Designing a minibinder against very short patch repair endonuclease from Verrucomicrobiota

Target sequence: MADIYDRAKRSQIMSAIKGRGNLSTEERLRKLLVKNGISGWRRHLHSLPGKPDFTFPKQRVCIFVHGCFWHGCPHCYKPPKTNKRFWREKIAYNKKKDRRDARQLRERGYSVLTVWECKLRNEDAIARRIKRFVSL

Starting binder sequence: MSYEEILEALEEMAEEAIEMFPGSEFSEELEFFLAELRELTRLYREGMPLGEFHDLLKDFAERFFAYLDYIEEEQR

Predicted starting complex, target first:
């Protein structure tokens, strides 16, 4: 009875995970934007389809930062060695949702930019690509 | 806590919860959580980029703890 209802233990685990928030894919792109002097963005515009990680309201640009495994990166995705059907179906669903969200955003007049986690290593290229999209 | 310690703690909690409700719909759903957690652990050990792993682990823990809350509510 006590172990699954140990709220202190759950809180400790959740706190430890949240304390690593600097490792999140969104946080990595935020740091890149700041370091490269790219401004004019907002995070977490709740009313937009797919809840883009970053939005440039004046330029009507949305940015999604995608983890390469979860979203099936065309550049570097490596299928898992086990449970291939489970992961194939889960990733296929995610990709379908990504396409739907992007379509809905474009219908609202937004340009949609996807930044893959694997590409974050090339900071200069990503910064140039983003600047081009937002006319900086 | 290291990611290894977090993963081990979550696995222990899931295993203990399953044992508390043998043959129930609770344990059946918890088995799905445990299977997902073991896949996340494997992906971590295979070198999944830590940004993506962090996002997946946080999502998992939120859903898992919400389900434990649900079980607690149903047991009152």
């Amino acid at each position: 009875m006590a172990d699954i209802y140990d709220r202190a233990k759950r809180s400790q685990i959740m706190s430890a995970i949240k304390g690593r928030g600097n490792l999140s894919t969104e946080e990595r792109l935020r740091k890149l934007l700041v370091k490269n002097g790219i401004s004019g963005w907002r995070r977490h515009l709740h009313s937009l389809p797919g809840k883009p990680d970053f939005t440039f309201p004046k330029q009507r640009v949305c940015i999604f930062v995608h983890g390469c495994f979860w979203h099936g990166c065309p550049h570097c995705y490596k299928p898992p060695k086990t449970n291939k059907r489970f992961w194939r179906e889960k990733i296929a669903y995610n990709k379908k949702k990504d396409r739907r969200d992007a379509r809905q955003l474009r219908e609202r007049g937004y340009s949609v930019l996807t930044v893959w986690e694997c590409k974050l290593r090339n900071e200069d290229a990503i910064a140039r690509r983003i600047k081009r999209f937002v006319s900086l | 806590m290291s990611y290894e310690e977090i993963l081990e703690a979550l696995e222990e909690m899931a295993e203990e919860a399953i044992e508390m409700f043998p043959g129930s719909e609770f344990s059946e759903e918890l088995e799905f959580f445990l299977a997902e957690l073991r896949e996340l652990t494997r992906l971590y050990r295979e070198g999944m980029p830590l940004g993506e792993f962090h996002d997946l682990l946080k999502d998992f823990a939120e859903r898992f703890f919400a389900y434990l809350d649900y079980i607690e509510e149903e047991q009152r």

All structures and outcomes below come from a computational model, so they are predictions that no measurement has verified.

1. With p.Ile6Trp + p.Leu10Met + p.Ile71Lys, the modelled interface deteriorates sharply. In the parent, here the starting binder, Ile6 and Leu10 of helix 1 rest against a target helix, the former on Ala16 and Ile17 and the latter on Ile13. Binder Ile71 only grazes target Tyr5. The variant cannot be placed reliably on the target. A bulky tryptophan may crowd a snug hydrophobic contact, but any of the three substitutions could be responsible, and none is kept.

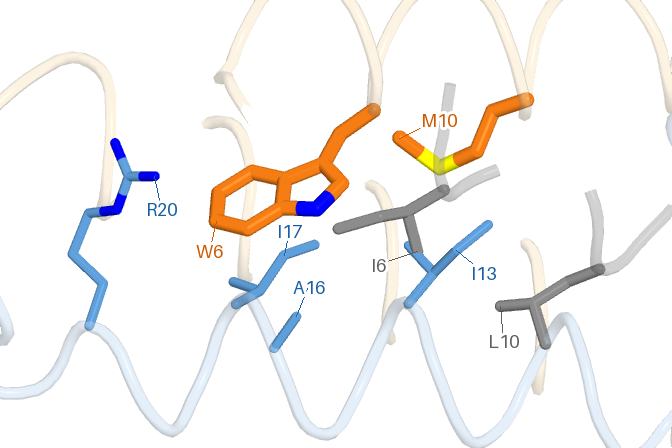
The binder's p.Ile6Trp and p.Leu10Met near target Ile13, Ala16, Ile17 and Arg20, with old side chains in gray, new ones in orange and target residues in blue. Only one of the repeated predictions is pictured each time, with dashes for its possible hydrogen bonds; the text counts only contacts that most of the models share.

2. The variant p.Met13Leu + p.Phe21Asn + p.Glu62Arg leaves the modelled interface about the same. Binder Met13 lies against target Lys9 and Arg10, which leucine only brushes. In a binder loop, Asn21 exchanges phenylalanine's packing on target Ile4 for a hydrogen bond to Tyr5, while position 62 hardly reaches target Met14 with either charge. Small gains and losses may cancel. The parent stays.

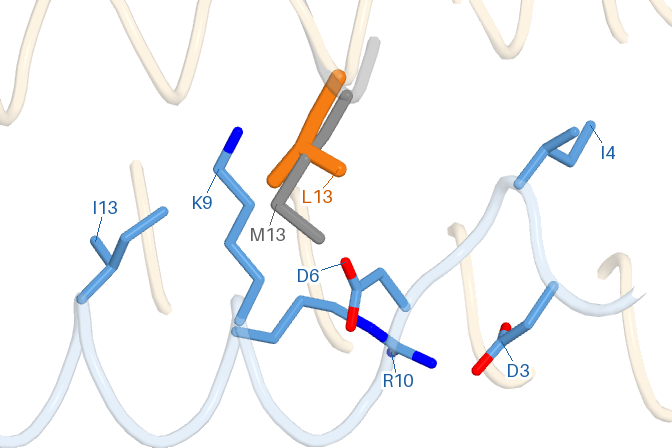
The binder's p.Met13Leu among target Asp3, Ile4, Asp6, Lys9, Arg10 and Ile13.

3. After p.Leu57Val + p.Asp69Glu + p.Glu72Arg, all in helix 3, the modelled interface holds steady. Binder Val57 still meets target Ile17, and Glu69 preserves aspartate's salt bridges to target Arg7 and Arg10. Binder Arg72 keeps the contact with target Tyr5 but replaces a salt bridge to Arg7 with a pairing of like charges. That this is tolerated suggests the bridge matters little, although the other substitutions could mask a cost. The parent is retained.

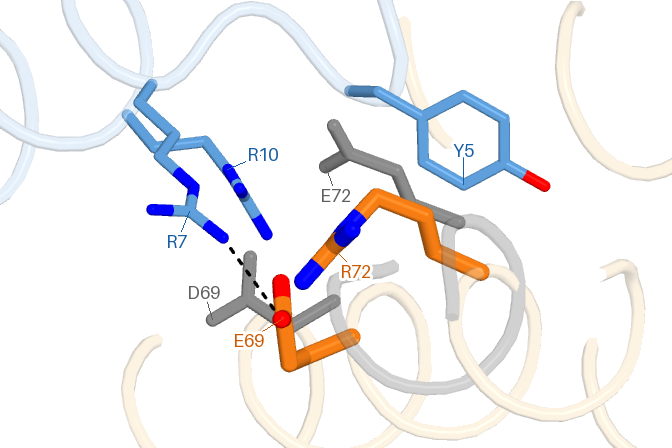
The binder's p.Glu72Arg and p.Asp69Glu beside target Tyr5, Arg7 and Arg10.

4. The modelled interface deteriorates with p.Tyr3Asp + p.Gly51Ile + p.Phe65Gln. In the parent, binder Tyr3 lies against target Arg20 and Leu23, and Phe65 covers target Arg10, Ile13 and Met14. Binder Gly51 sits just within reach of target Leu23, Ser24, Thr25 and Glu117. The variant has no dependable placement and is dropped. Losing the aromatic rings or adding bulk at the glycine could each do harm, and these effects cannot be separated here.

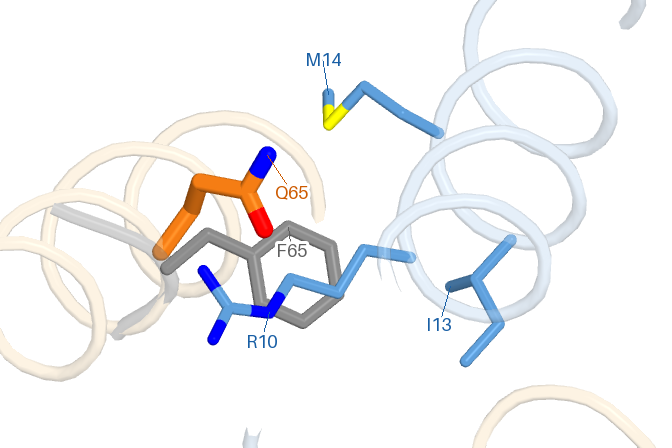
The binder's p.Phe65Gln by target Arg10, Ile13 and Met14, with the variant laid onto the parent's pose.

5. On its own, p.Lys58Trp makes the modelled interface deteriorate. Lys58, in binder helix 3, leans on target Ile17, as a lysine can through the hydrocarbon part of its side chain. With tryptophan, the model is unsure where the binder sits. Perhaps the site accommodates a slender, flexible chain but not a broad, rigid ring. Lysine stays.

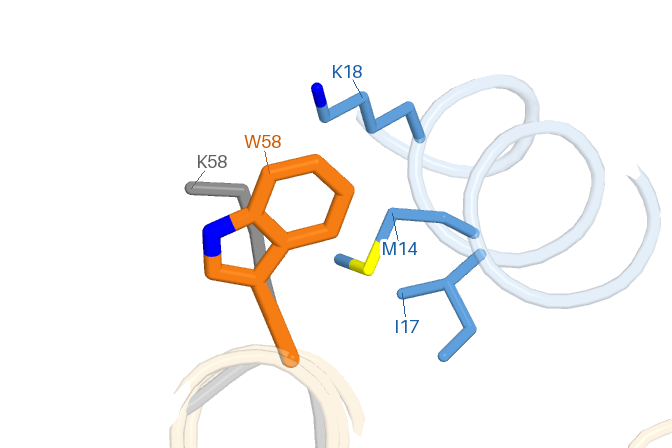
The binder's p.Lys58Trp near target Met14, Ile17 and Lys18, with the variant superposed on the parent's pose.

6. For p.Glu52Ile, the modelled interface deteriorates. Glu52, in binder helix 3, nestles against target Gly67 and Phe69 and hydrogen-bonds to the backbone of Cys68, Phe69 and Trp70. Isoleucine's side chain cannot form such bonds, and no trustworthy arrangement of the complex emerges. The bonds seem to be worth more than the cost of holding glutamate near the target's like-charged Glu117. The substitution is discarded.

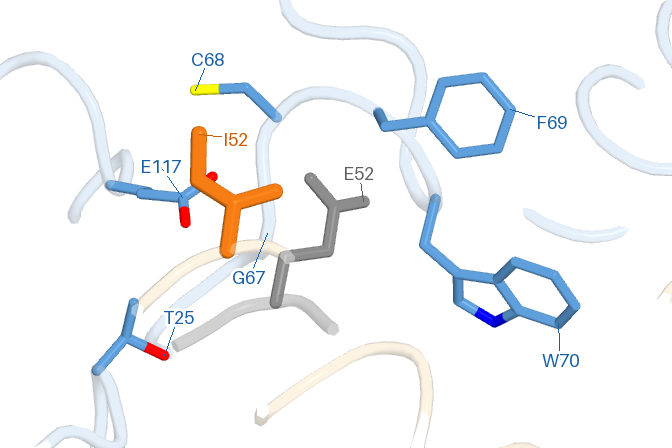
The binder's p.Glu52Ile with target Thr25, Gly67, Cys68, Phe69, Trp70 and Glu117.

7. With p.Glu39Ala + p.His54Tyr + p.Ile71Val, the modelled interface improves. In binder helix 2, Ala39 gives up glutamate's hydrogen bonds to target Asn83 and Trp87, but still touches both and adds Phe86. Nearby, binder Glu36 now meets target Phe86, and Leu40 meets Trp87. In helix 3, Tyr54 loses histidine's hydrogen bond to the backbone of target Arg20 while extending its contact with Ile17, Arg20 and Ser24 to Gly21. Binder Val71 remains marginal. A closer fit of helix 2 against the aromatic residues is a plausible cause, though no single substitution can be credited. This variant becomes the parent.

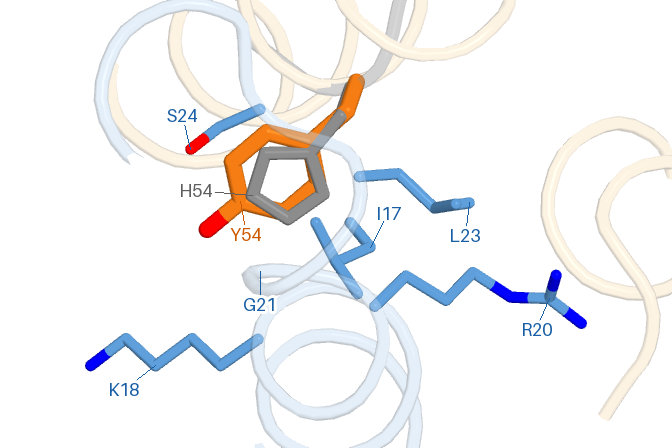
The binder's p.His54Tyr among target Ile17, Lys18, Arg20, Gly21, Leu23 and Ser24.

8. Introducing p.Leu56Met improves the modelled interface. Leu56, in binder helix 3, packs against target Trp70, whereas methionine reaches Phe69 and Trp87 as well. Its longer, unbranched side chain and polarizable sulfur suit aromatic surroundings, which probably explains the gain even though binder Leu40 loses contact with target Trp87. Met56 is carried forward into the new parent.

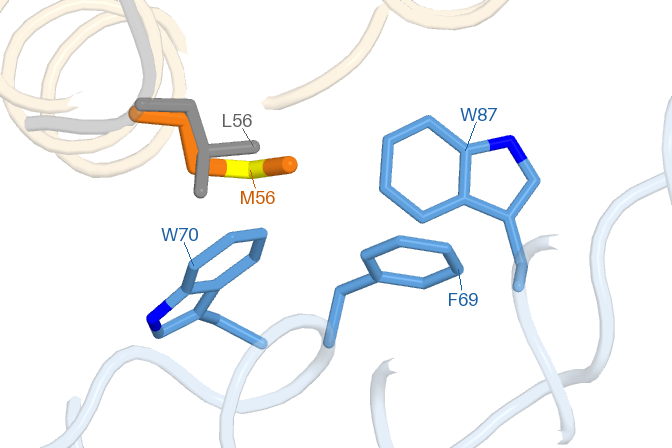
The binder's p.Leu56Met beside target Phe69, Trp70 and Trp87.

9. Under p.Glu52Phe, the modelled interface deteriorates greatly. The new ring on the binder touches target Gly67, Cys68 and Glu117, but glutamate's hydrogen bonds to the backbone of Cys68, Phe69 and Trp70 are gone. Neither relief from the charge repulsion nor a new contact between binder Asp59 and target Trp70 compensates. As with isoleucine, the likely lesson is that these backbone groups need a polar partner. Glu52 remains.

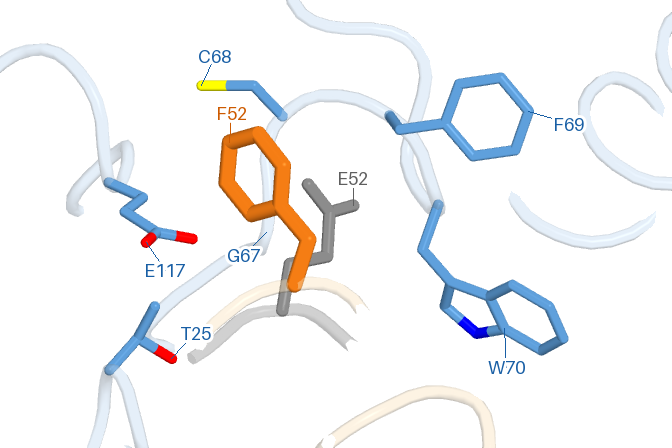
The binder's p.Glu52Phe with target Thr25, Gly67, Cys68, Phe69, Trp70 and Glu117.

10. The modelled interface is essentially unchanged by p.Met13Ala. In binder helix 1, methionine's contacts with target Lys9 and Arg10 give way to an alanine contact with Tyr5. Other contacts reshuffle: target Ile4, for example, leaves binder Ala17 and meets Val71. Together with the earlier leucine, this suggests that position 13 does not need a long side chain. The parent stands.

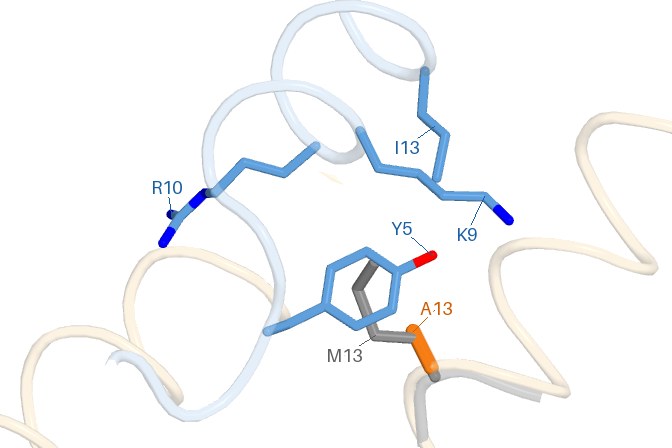
The binder's p.Met13Ala near target Tyr5, Lys9, Arg10 and Ile13.

11. With p.Tyr54Asn, the modelled interface neither improves nor deteriorates appreciably. Binder Tyr54 spreads over target Ile17, Arg20, Gly21 and Ser24, while the smaller asparagine hydrogen-bonds to the backbone of Ile17 and Arg20. Elsewhere, binder Glu46 gains bonds to the backbone of target Lys81 and Thr82, and helix 1 sheds some contacts. Packing and hydrogen bonding appear interchangeable at position 54, which cautions against crediting tyrosine for the gain in variant 7. Tyr54 is kept.

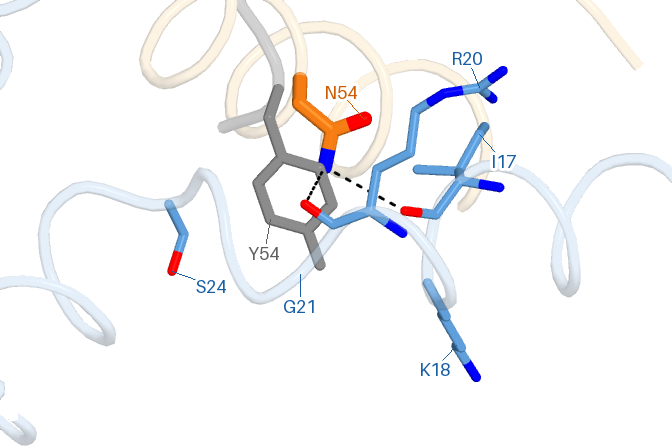
The binder's p.Tyr54Asn among target Ile17, Lys18, Arg20, Gly21 and Ser24.

12. The substitution p.Glu46Tyr causes the modelled interface to deteriorate. Glu46, in binder helix 2, rests on Lys81 and hydrogen-bonds to Thr82 in a target loop. Tyrosine instead lies against target Asn83, Phe86 and Trp87, and its backbone bonds to Trp87. Binder Leu43 and Met48 gain aromatic contacts, but Glu36 loses both target Phe86 and a salt bridge to Lys90. Helix 2 appears to shift, and the new packing seems a poor exchange for its polar attachments. The parent stays.

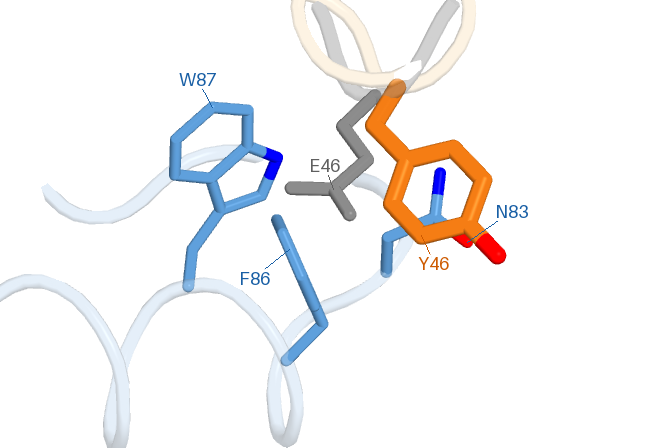
The binder's p.Glu46Tyr by target Asn83, Phe86 and Trp87, with the parent laid onto the variant's pose.

13. For p.Arg42Gly, the modelled interface improves. Arg42, in binder helix 2, lies against target Thr82, which glycine scarcely reaches. Binder Glu46 now hydrogen-bonds to the backbone of target Lys81 and Thr82, and Leu40 regains target Trp87, although the salt bridge from binder Glu36 to target Lys90 is lost. Removing a long side chain may let the target loop settle closer. However, the same new contacts appear in variant 11 with no net benefit, so they may not be the whole explanation. The variant is adopted as the parent.

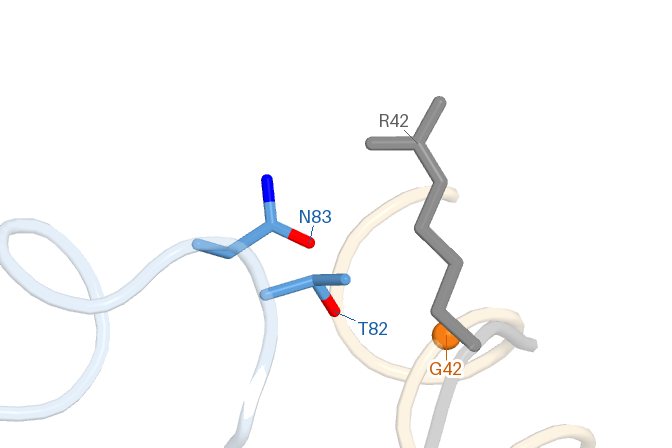
The binder's p.Arg42Gly next to target Thr82 and Asn83.

14. With p.Glu72Asp, the modelled interface stays level. The shorter acid in binder helix 3 keeps the salt bridge to target Arg7, trades the contacts with Tyr5 for packing on Ile4, and comes near the like-charged Asp3. Target Tyr5 finds other partners in binder Met13 and Phe65. The target's N-terminal segment seems able to rearrange at little cost. Glu72 is retained.

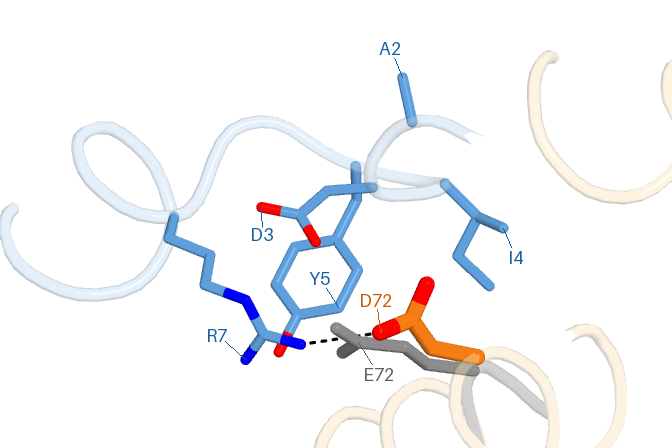
The binder's p.Glu72Asp near target Ala2, Asp3, Ile4, Tyr5 and Arg7.

15. Making p.Leu30Ala has no clear effect on the modelled interface. Neither leucine nor alanine at this position in binder helix 2 makes lasting contact with the target, and only contacts around target Ile4 and Tyr5 shift. A neutral result is unsurprising away from the interface, though it says little about the stability of the binder's own fold. The parent is unchanged.

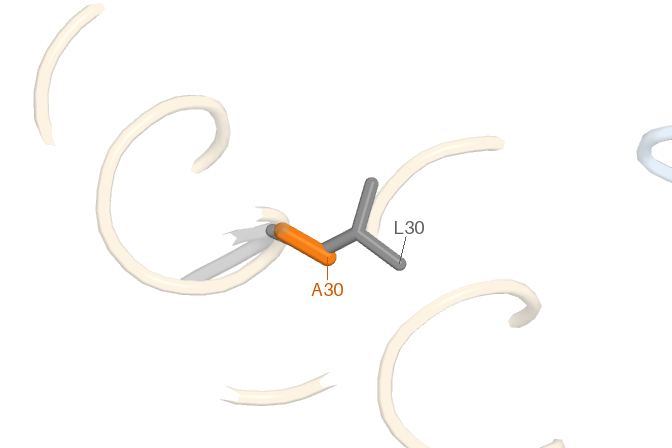
The binder's p.Leu30Ala, with no target residue close enough to be drawn.

16. The modelled interface is much the same after p.Met20Glu. Met20, in binder helix 1, makes a hydrophobic contact with target Ile4, whereas the charged glutamate finds no consistent partner. Since the loss goes unpenalized, this contact is probably peripheral. The parent keeps Met20.

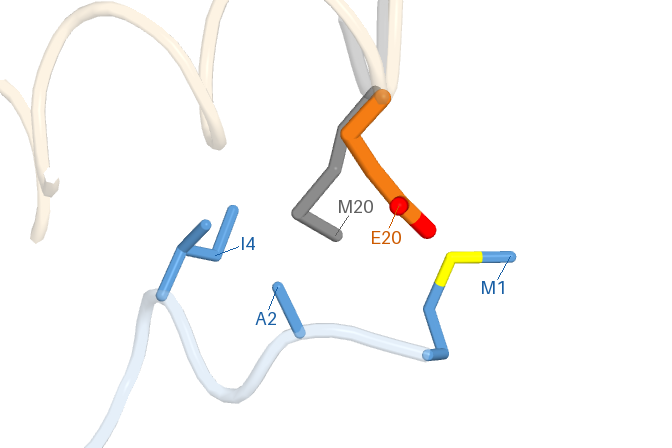
The binder's p.Met20Glu near target Met1, Ala2 and Ile4.

17. With p.Glu52Asp, the modelled interface deteriorates. The binder's aspartate keeps the negative charge, the packing on target Gly67 and Phe69, and the hydrogen bonds to the backbone of Cys68 and Phe69. Being one methylene group shorter, it misses the bond to Trp70. Read alongside isoleucine and phenylalanine, this implies that the site needs both a hydrogen-bond acceptor and glutamate's reach. The substitution is not kept.

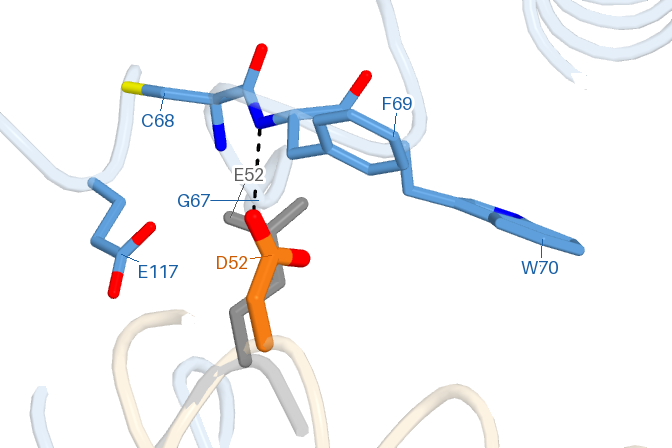
The binder's p.Glu52Asp with target Gly67, Cys68, Phe69, Trp70 and Glu117.

18. Introducing p.Ala35Gln leaves the modelled interface roughly where it is. Ala35, in binder helix 2, has no regular contact with the target, while the longer glutamine reaches target Phe86. Binder Glu36 and Ala39 already touch that ring, so further coverage may add little. The parent stands.

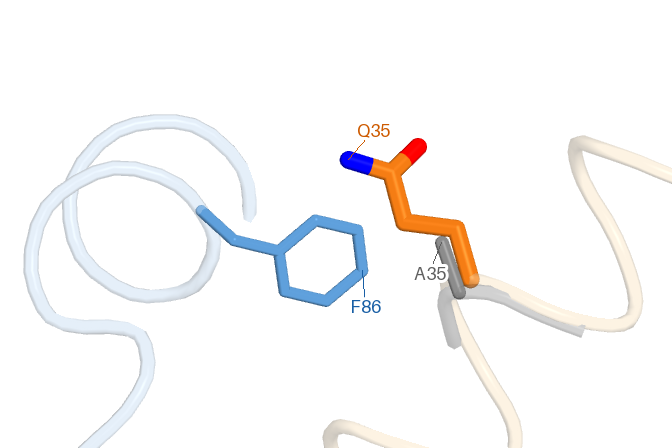
The binder's p.Ala35Gln beside target Phe86.

19. For p.Phe21His, the modelled interface shows no real change. Phe21, in the loop after binder helix 1, rests on target Ile4, and histidine replaces that contact with a hydrogen bond to Tyr5. Asparagine makes the same exchange in variant 2, so this position seems to accept either hydrophobic or polar chemistry. Phe21 stays.

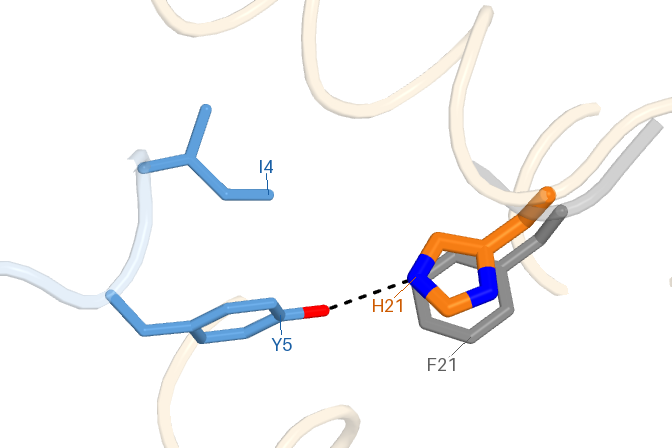
The binder's p.Phe21His near target Ile4 and Tyr5.

The best design overall is variant 13, which carries p.Glu39Ala + p.Arg42Gly + p.His54Tyr + p.Leu56Met + p.Ile71Val. Its modelled interface is greatly improved over that of the starting binder and is predicted with confidence.

Final binder sequence: MSYEEILEALEEMAEEAIEMFPGSEFSEELEFFLAELRALTGLYREGMPLGEFYDMLKDFAERFFAYLDYVEEEQR

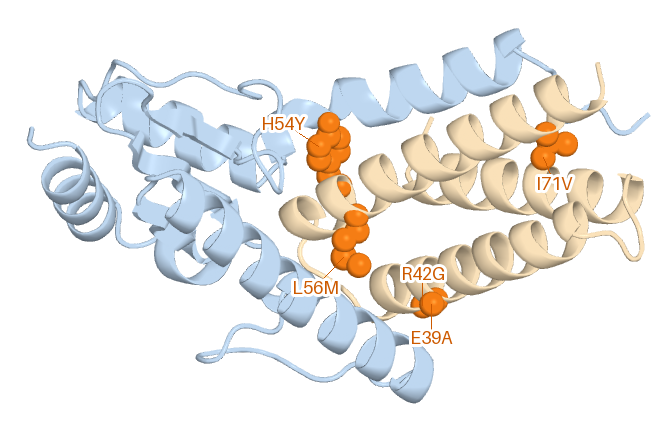
The whole final complex, with the target in pale blue, the binder in pale orange and the side chains that differ from the start as orange spheres.

The predictions favor, most clearly, a glutamate at binder position 52 that bonds to the backbone of target Cys68, Phe69 and Trp70. Both hydrophobic replacements and the shorter acid fare worse. Beside it, the target's aromatic cluster of Phe69, Trp70 and Trp87 prefers methionine to leucine at binder position 56, with binder Leu40, Leu43 and Met48 supplying further packing. Along helix 2, the model favors glycine at 42 and glutamate at 46, facing the target loop at Lys81 and Thr82. Alanine at 39 fits against target Phe86 and Trp87, though it is tested only in combination.

On the target helix bearing Ile13, Met14 and Ile17, the favored designs keep hydrophobic side chains at binder positions 6, 10, 57 and 65, a slender lysine at 58, and an acid at 69 paired with target Arg7 and Arg10. Of these, only position 58 is tested alone. Binder position 54 accepts either an aromatic ring or a small hydrogen-bonding side chain, and positions 13, 20, 21, 30, 35 and 72 tolerate the substitutions tried.

The predictions argue against replacing Glu52, placing tryptophan at 58 or putting tyrosine at 46. With less certainty, they also discourage adding bulk at binder positions 6 and 51 or removing the aromatic rings at 3 and 65.